Edits to a minibinder against a VOC domain-containing protein

The target is a VOC domain-containing protein.

Target sequence: MKISKIDHIVLTVHNIEKTCEFYQRAFGLEVITFANSRQALQIGEQKINLHEFGKEFTPKALQPTPGAIDICLITPTPLSQVQQHLISCNVEIIAGPVIRTGAMGEIISLYLRDPDGNLIEVANYLK

Starting binder sequence: QNYSEEERKQIRAEYKNALFILKAVFDYIEKNKDSMSEKEYEKAKNRYDRVAARIDELERKLQ

All structures and binding effects here are computed predictions, and none has been measured.

The first candidate changes Ala13 to Ser and Phe20 to Asn in the binder's first helix, and one would expect it to bind far more weakly than the start. Ala13 only grazes the target, but Phe20 covers target Leu79, Ser80, Gln83, Pro97, Ile108 and Leu110. The variant cannot be placed reliably, probably because a small amide suits this largely hydrophobic patch poorly. The start remains the running best.

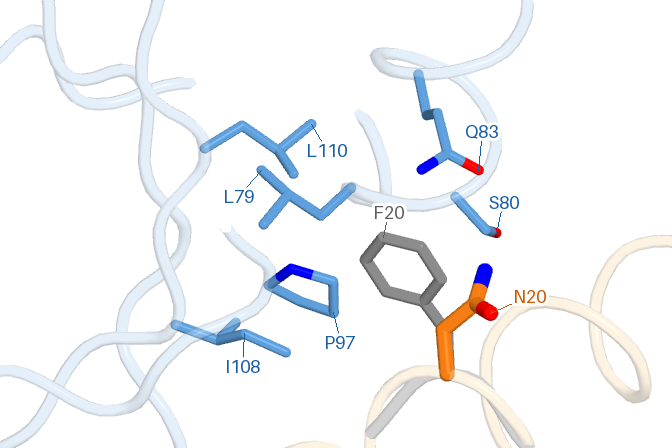
Phe20 to Asn, overlaid on the earlier pose, with the old side chain gray, the new one orange, and target residues including Leu79, Pro97 and Ile108 blue. Dashes in these pictures mark polar contacts in a single prediction; only those that persist from model to model count as bonds in the text.

What Ile21 to Val and Tyr28 to His produce, further along that helix, is tighter predicted binding. Valine brushes target Ile108 and Leu126 as isoleucine did, and histidine takes over tyrosine's contact with target Ile99. These similar contacts do not explain the gain. Both edits enter the running best.

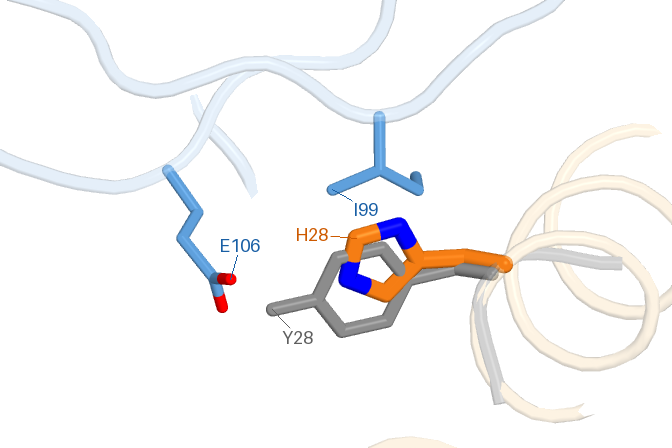
Tyr28 to His beside target Ile99 and Glu106.

With Asn17 to Ser in the first helix and Arg50 to Lys in the second, predicted affinity falls sharply. Asn17 rests against target Pro78 and hydrogen bonds to target Ser80 and the backbone there and at Leu79, while Arg50 bonds to the backbone of target Lys127. No dependable pose emerges. Serine may be too short to replace the amide, though either edit could be responsible.

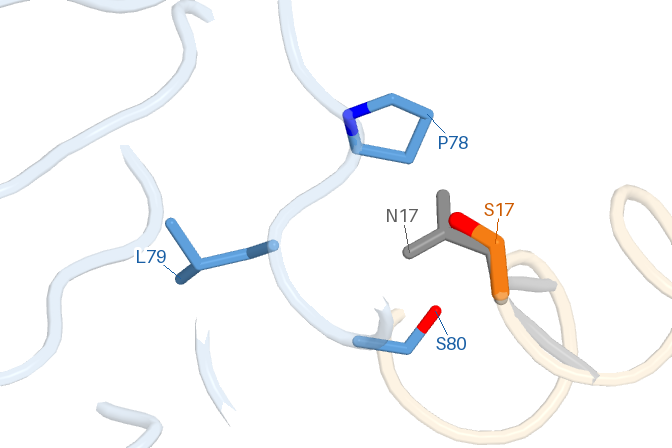
Asn17 to Ser, overlaid on the earlier pose, near target Pro78, Leu79 and Ser80.

The predicted effect of Phe20 to Met, Val25 to Thr and Ser35 to Arg, all in the first helix, is detrimental. The binder sits differently, and Met20 keeps only target Pro97 from the ring's broad footprint. Thr25 loses valine's slight contact with target Ile99, and position 35 has no lasting contact either way.

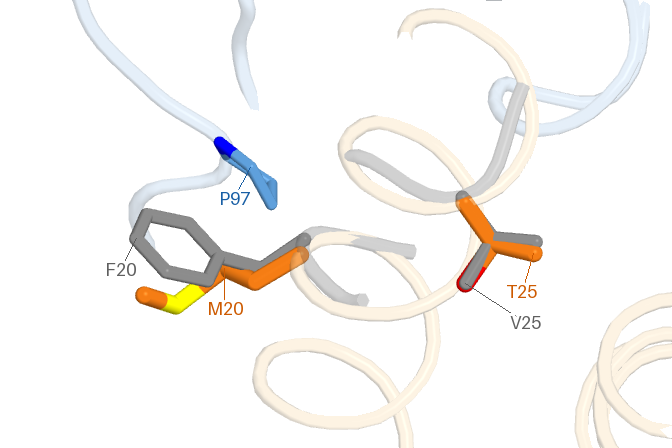
Phe20 to Met and Val25 to Thr with target Pro97, the old binder overlaid on the new pose.

The candidate with just Phe20 to Met and Val25 to Thr also shows diminished predicted binding. The pose again shifts, leaving Met20 on target Pro97 alone and Thr25 out of contact. The loss therefore does not require Arg35.

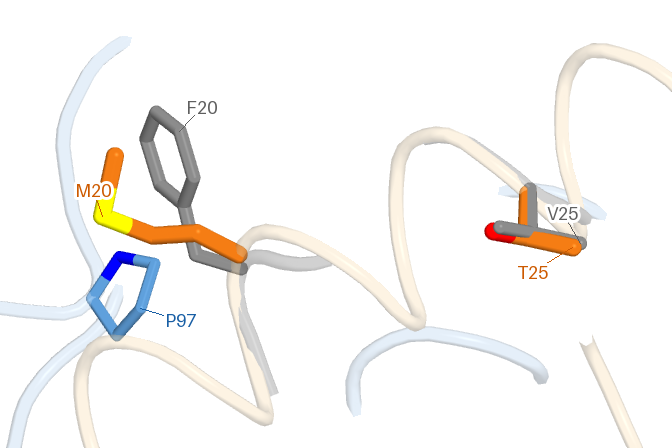
Target Pro97 with Phe20 to Met and Val25 to Thr, the old binder superposed on the new pose.

One would expect the candidate with Asn17 to Phe, Ala24 to Ser and His28 to Met to bind much more weakly than the running best. Its placement is uncertain. Phenylalanine cannot supply Asn17's side-chain hydrogen bonds, and serine brings a hydroxyl to where Ala24 meets the nonpolar target Pro97 and Ile108. Either could hurt, as could replacing the ring against target Ile99.

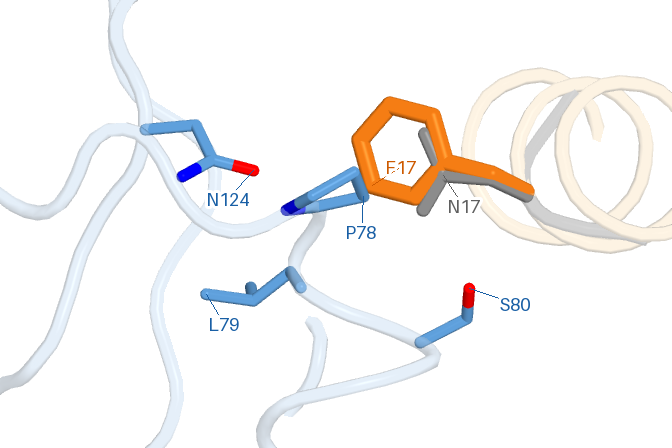
Asn17 to Phe, overlaid on the earlier pose, near target Pro78, Leu79, Ser80 and Asn124.

What Phe20 to Met and Asp49 to Ala produce is far weaker predicted binding. Asp49, on the second helix, has no stable target contact, so losing the Phe20 ring is the more obvious suspect. No reliable pose is found, however, and the contacts do not explain why this pairing fares worse than the earlier methionine candidates.

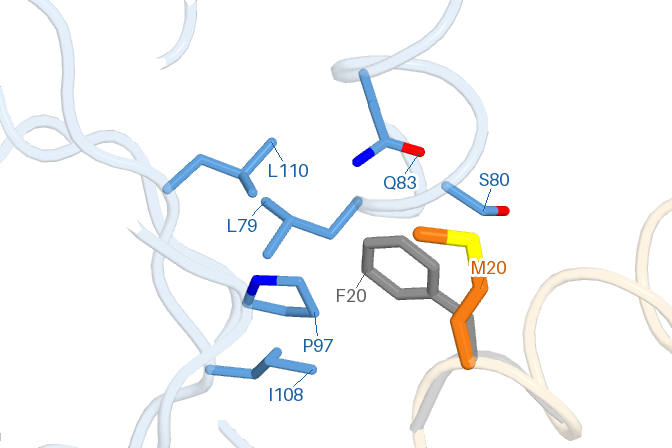
Phe20 to Met, overlaid on the earlier pose, by target Leu79, Gln83, Pro97 and Ile108.

With Lys16 to Ala, Val25 to Thr and His28 to Asn along the first helix, predicted affinity falls. Position 16 still skims target Ser80, positions 25 and 28 keep their contacts with target Ile99, and binder Ala24 now reaches it too. Polar groups may be poor neighbours for that isoleucine, but no lost contact accounts for the decline.

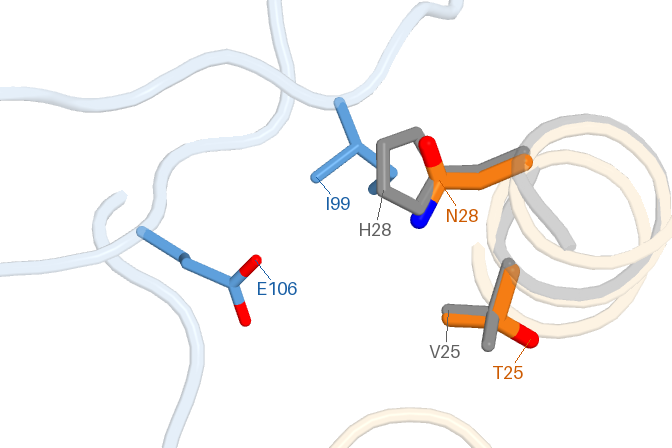
His28 to Asn and Val25 to Thr near target Ile99 and Glu106.

The expected effect of Lys16 to Ala, Val25 to Thr and Glu42 to Gln is detrimental too. The light contacts at 16 and 25 persist, position 42 on the second helix stays off the interface, and binder Val21 settles against target Leu126. The edits shared with the previous candidate are suspects, though neither is isolated.

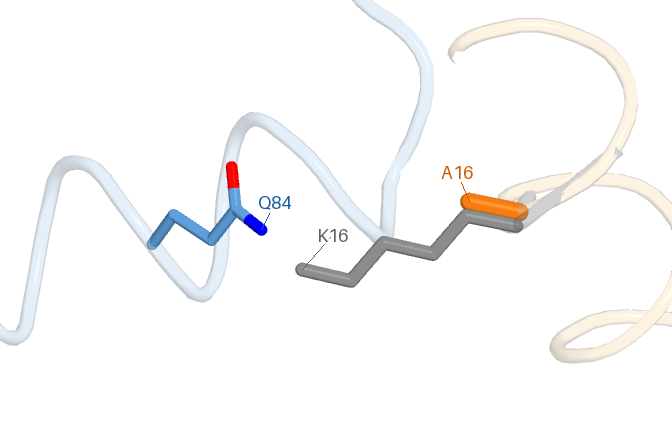
Lys16 to Ala near target Gln84.

The candidate with Glu6 to Ala and Phe20 to Met has roughly preserved predicted binding. Position 6, early in the first helix, does not engage the target, and Met20 again holds only target Pro97 in an altered pose. The contacts do not show why the smaller footprint is tolerated here. Neither edit is kept.

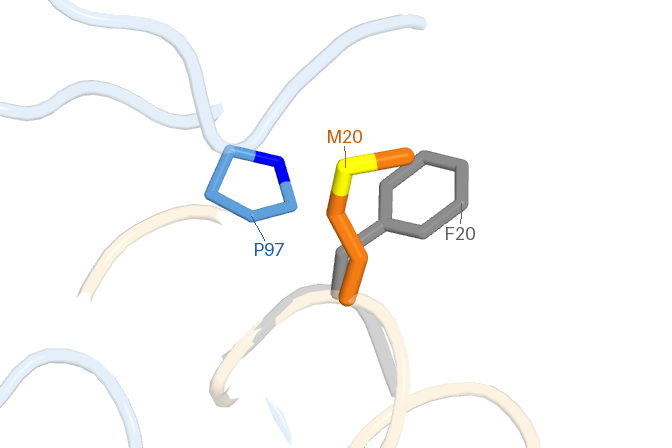
Phe20 to Met by target Pro97, the old binder overlaid on the new pose.

One would expect Phe20 to Arg together with Arg47 to Asp to weaken binding greatly. From the second helix, Arg47 forms a salt bridge with target Glu106, lies against target Leu126 and hydrogen bonds to the backbone of target Lys127. In the changed pose Asp47 does none of this, and Arg20 retains only target Pro97. An acid facing glutamate and a charge on a hydrophobic patch are both plausible liabilities.

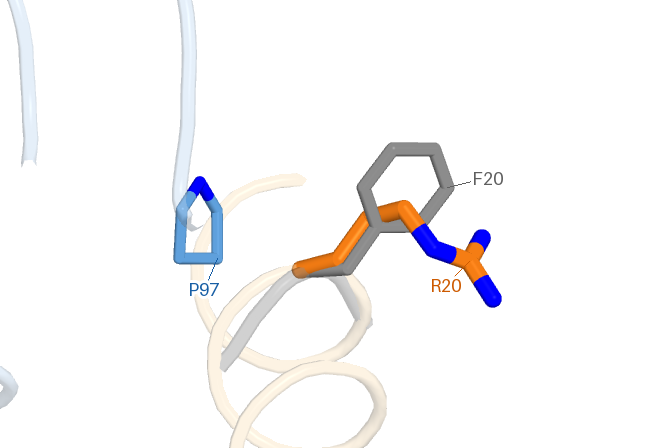
Phe20 to Arg by target Pro97, the old binder overlaid on the new pose.

What Val25 to Met and His28 to Leu produce is much weaker predicted binding. Met25 trades a faint contact with target Ile99 for packing against target Leu126, while Leu28 stays on Ile99. The contacts leave the large drop unexplained, but extra hydrophobic surface here is evidently no guarantee of a gain.

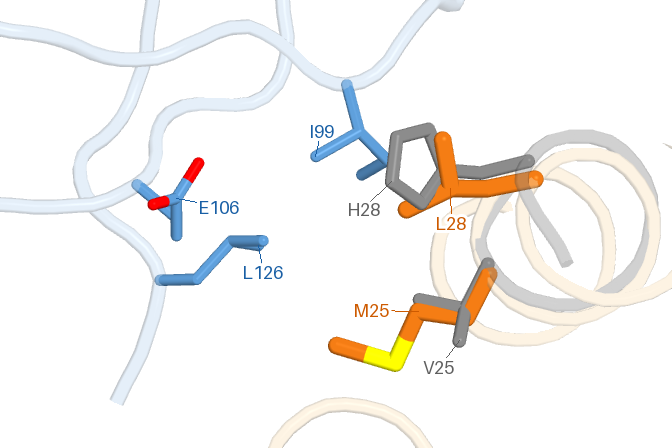
His28 to Leu and Val25 to Met with target Ile99, Glu106 and Leu126.

With Val25 to Leu and Arg47 to Trp, predicted affinity rises. The longer leucine rests fully against target Ile99. Trp47 lies across target Glu106, Leu126 and Lys127, giving up arginine's salt bridge and hydrogen bond, and binder Arg50 loses its backbone bond too. In exchange, binder Lys43 pairs with target Glu106 and binder Val21 closes onto target Ile108. Improved packing and a replacement salt bridge may outweigh the losses. Both edits join the running best.

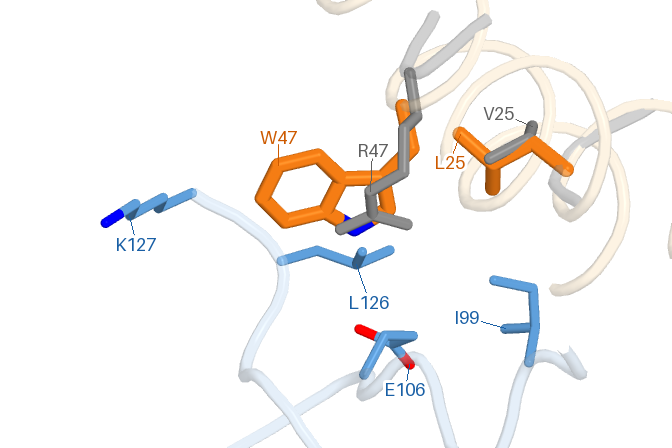
Arg47 to Trp and Val25 to Leu with target Ile99, Glu106, Leu126 and Lys127.

For Lys16 to Val and Asn32 to Glu, essentially no effect on affinity is expected. Lys16 only skirts target Ser80 and Gln84, and valine keeps the faint Ser80 contact. Position 32, also on the first helix, makes no persistent contact. Both seem peripheral, and the running best stands.

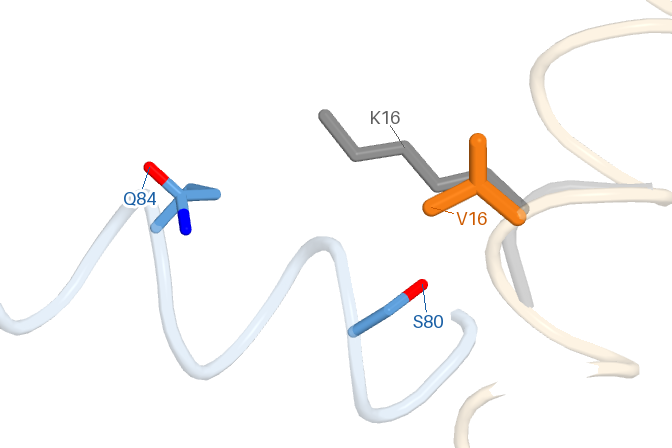
Lys16 to Val near target Ser80 and Gln84.

The candidate with Lys16 to Arg and Phe20 to Ser shows greatly diminished predicted binding. It finds no convincing pose. Arginine preserves the charge at a marginal position, so the likelier cause is serine, which is small and polar where the ring covered target Leu79, Pro97 and Ile108.

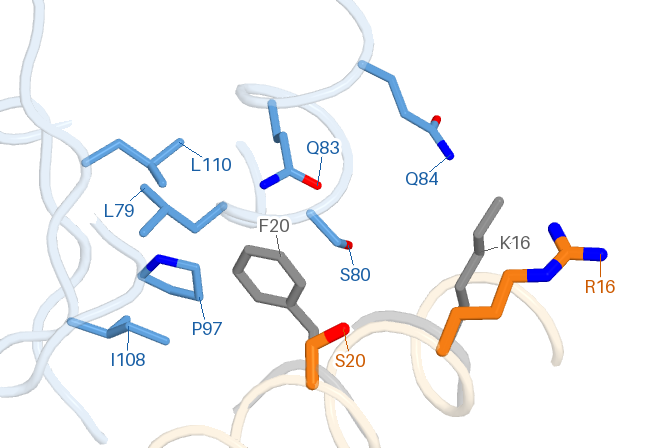
Phe20 to Ser and Lys16 to Arg, overlaid on the earlier pose, near target Leu79, Gln84, Pro97 and Ile108.

One would expect the candidate with Leu25 to Trp and Trp47 to Met to bind more weakly than the running best. Trp25 extends beyond target Ile99 to Glu106 and Leu126, and binder Val21 also gains Leu126. Met47, though, hardly reaches that leucine, and binder Lys43 stops packing against target Glu106. Bulk at 25 apparently does not make up for a looser second helix.

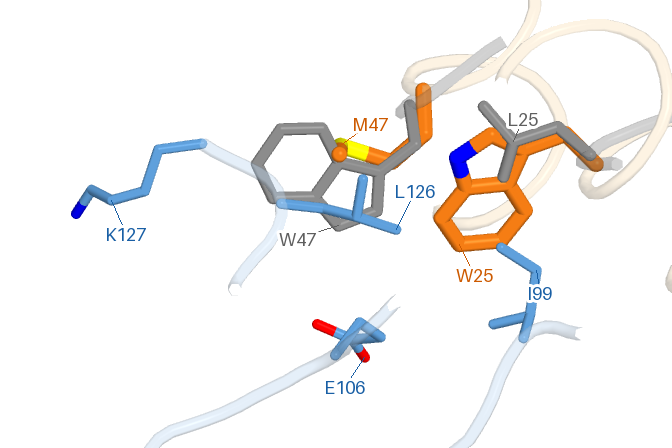
Leu25 to Trp and Trp47 to Met with target Ile99, Glu106, Leu126 and Lys127.

What Asn17 to His and Leu25 to Thr produce is far weaker predicted binding. His17 touches target Pro78 and Leu79 and still hydrogen bonds to target Ser80, but the bonds to the target backbone are gone. Thr25 scarcely reaches target Ile99, and binder Val21 loses its packing against target Ile108. Both the polar and the hydrophobic losses probably contribute.

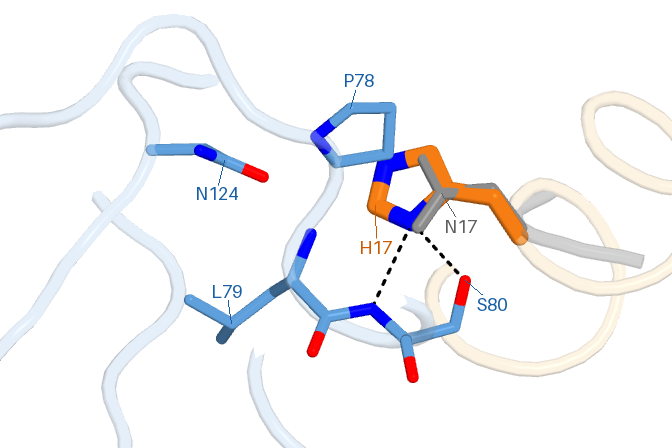
Asn17 to His near target Pro78, Leu79, Ser80 and Asn124.

The predicted effect of Phe20 to Met and Trp47 to Arg is detrimental. The binder moves to another pose, where Met20 meets only target Pro97 and the restored Arg47 has no steady partner. Losing contacts on both helices probably explains the decline.

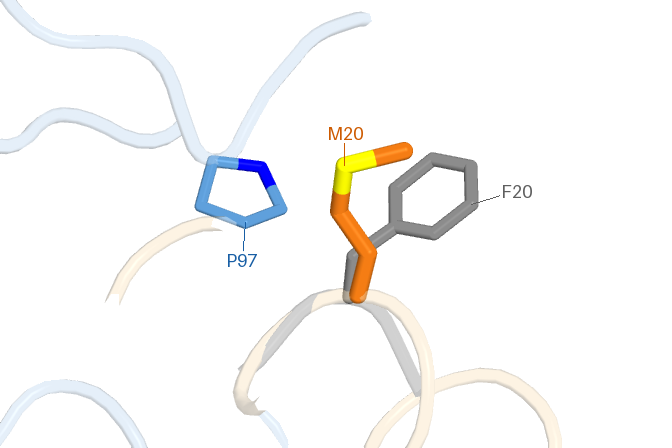
Phe20 to Met beside target Pro97, the old binder superposed on the new pose.

The candidate with Leu19 to Lys, Phe20 to Met and Trp47 to Arg shows enhanced predicted binding over the running best. Met20 now covers target Leu79, Ser80, Gln83 and Pro97, missing only the ring's contact with Ile108. Arg47 forms its salt bridge with target Glu106 and lies against target Leu126, and both it and binder Arg50 bond to the backbone of target Lys127. Binder Lys43 loses packing but keeps its salt bridge. Only Lys19 separates this candidate from the previous one, so it makes the difference in this background. Position 19, on the first helix, has no steady target contact before or after, which suggests an indirect effect on the pose. All three edits are kept.

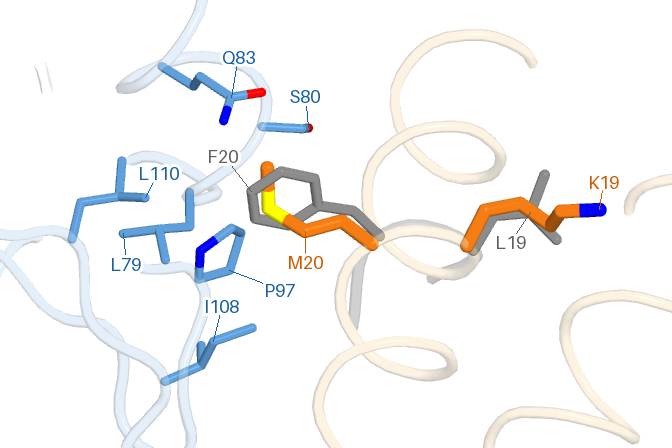
Phe20 to Met and Leu19 to Lys with target Leu79, Ser80, Gln83 and Pro97.

That candidate is the overall best and is predicted to bind far better than the start, from which it differs by Leu19 to Lys, Phe20 to Met, Ile21 to Val, Val25 to Leu and Tyr28 to His.

Final binder sequence: QNYSEEERKQIRAEYKNAKMVLKALFDHIEKNKDSMSEKEYEKAKNRYDRVAARIDELERKLQ

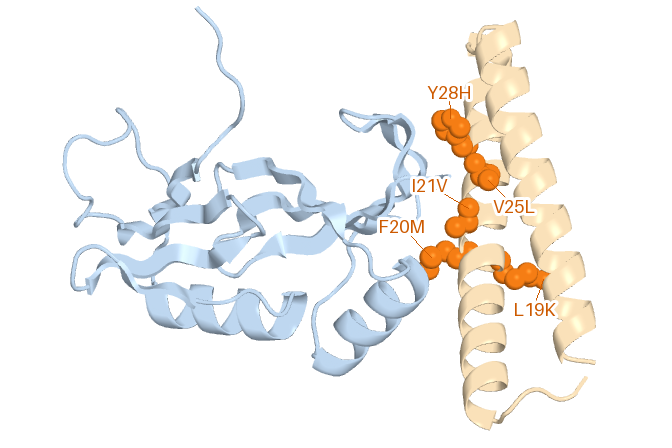
The final complex, with the target pale blue, the binder pale orange and the side chains that differ from the start as orange spheres.

For this target, the predictions favor a first helix with Asn17 hydrogen bonding to target Leu79 and Ser80, and a large nonpolar side chain at 20 over target Leu79 and Pro97. Phenylalanine fills that patch across several backgrounds, whereas methionine does so only in the candidate with Lys19. Binder Val21, Ala24, Leu25 and His28 together cover target Pro97, Ile99 and Ile108. On the second helix, the predictions favor Lys43 and Arg47 opposite target Glu106, with Arg47 and Arg50 bonding to the backbone of target Lys127, although tryptophan at 47 is also workable alongside Leu25.

They disfavor candidates that replace Asn17, put a polar or charged residue at 20, use threonine at 25 or place an acid at 47. Those edits always came with others, so their individual costs remain inferences.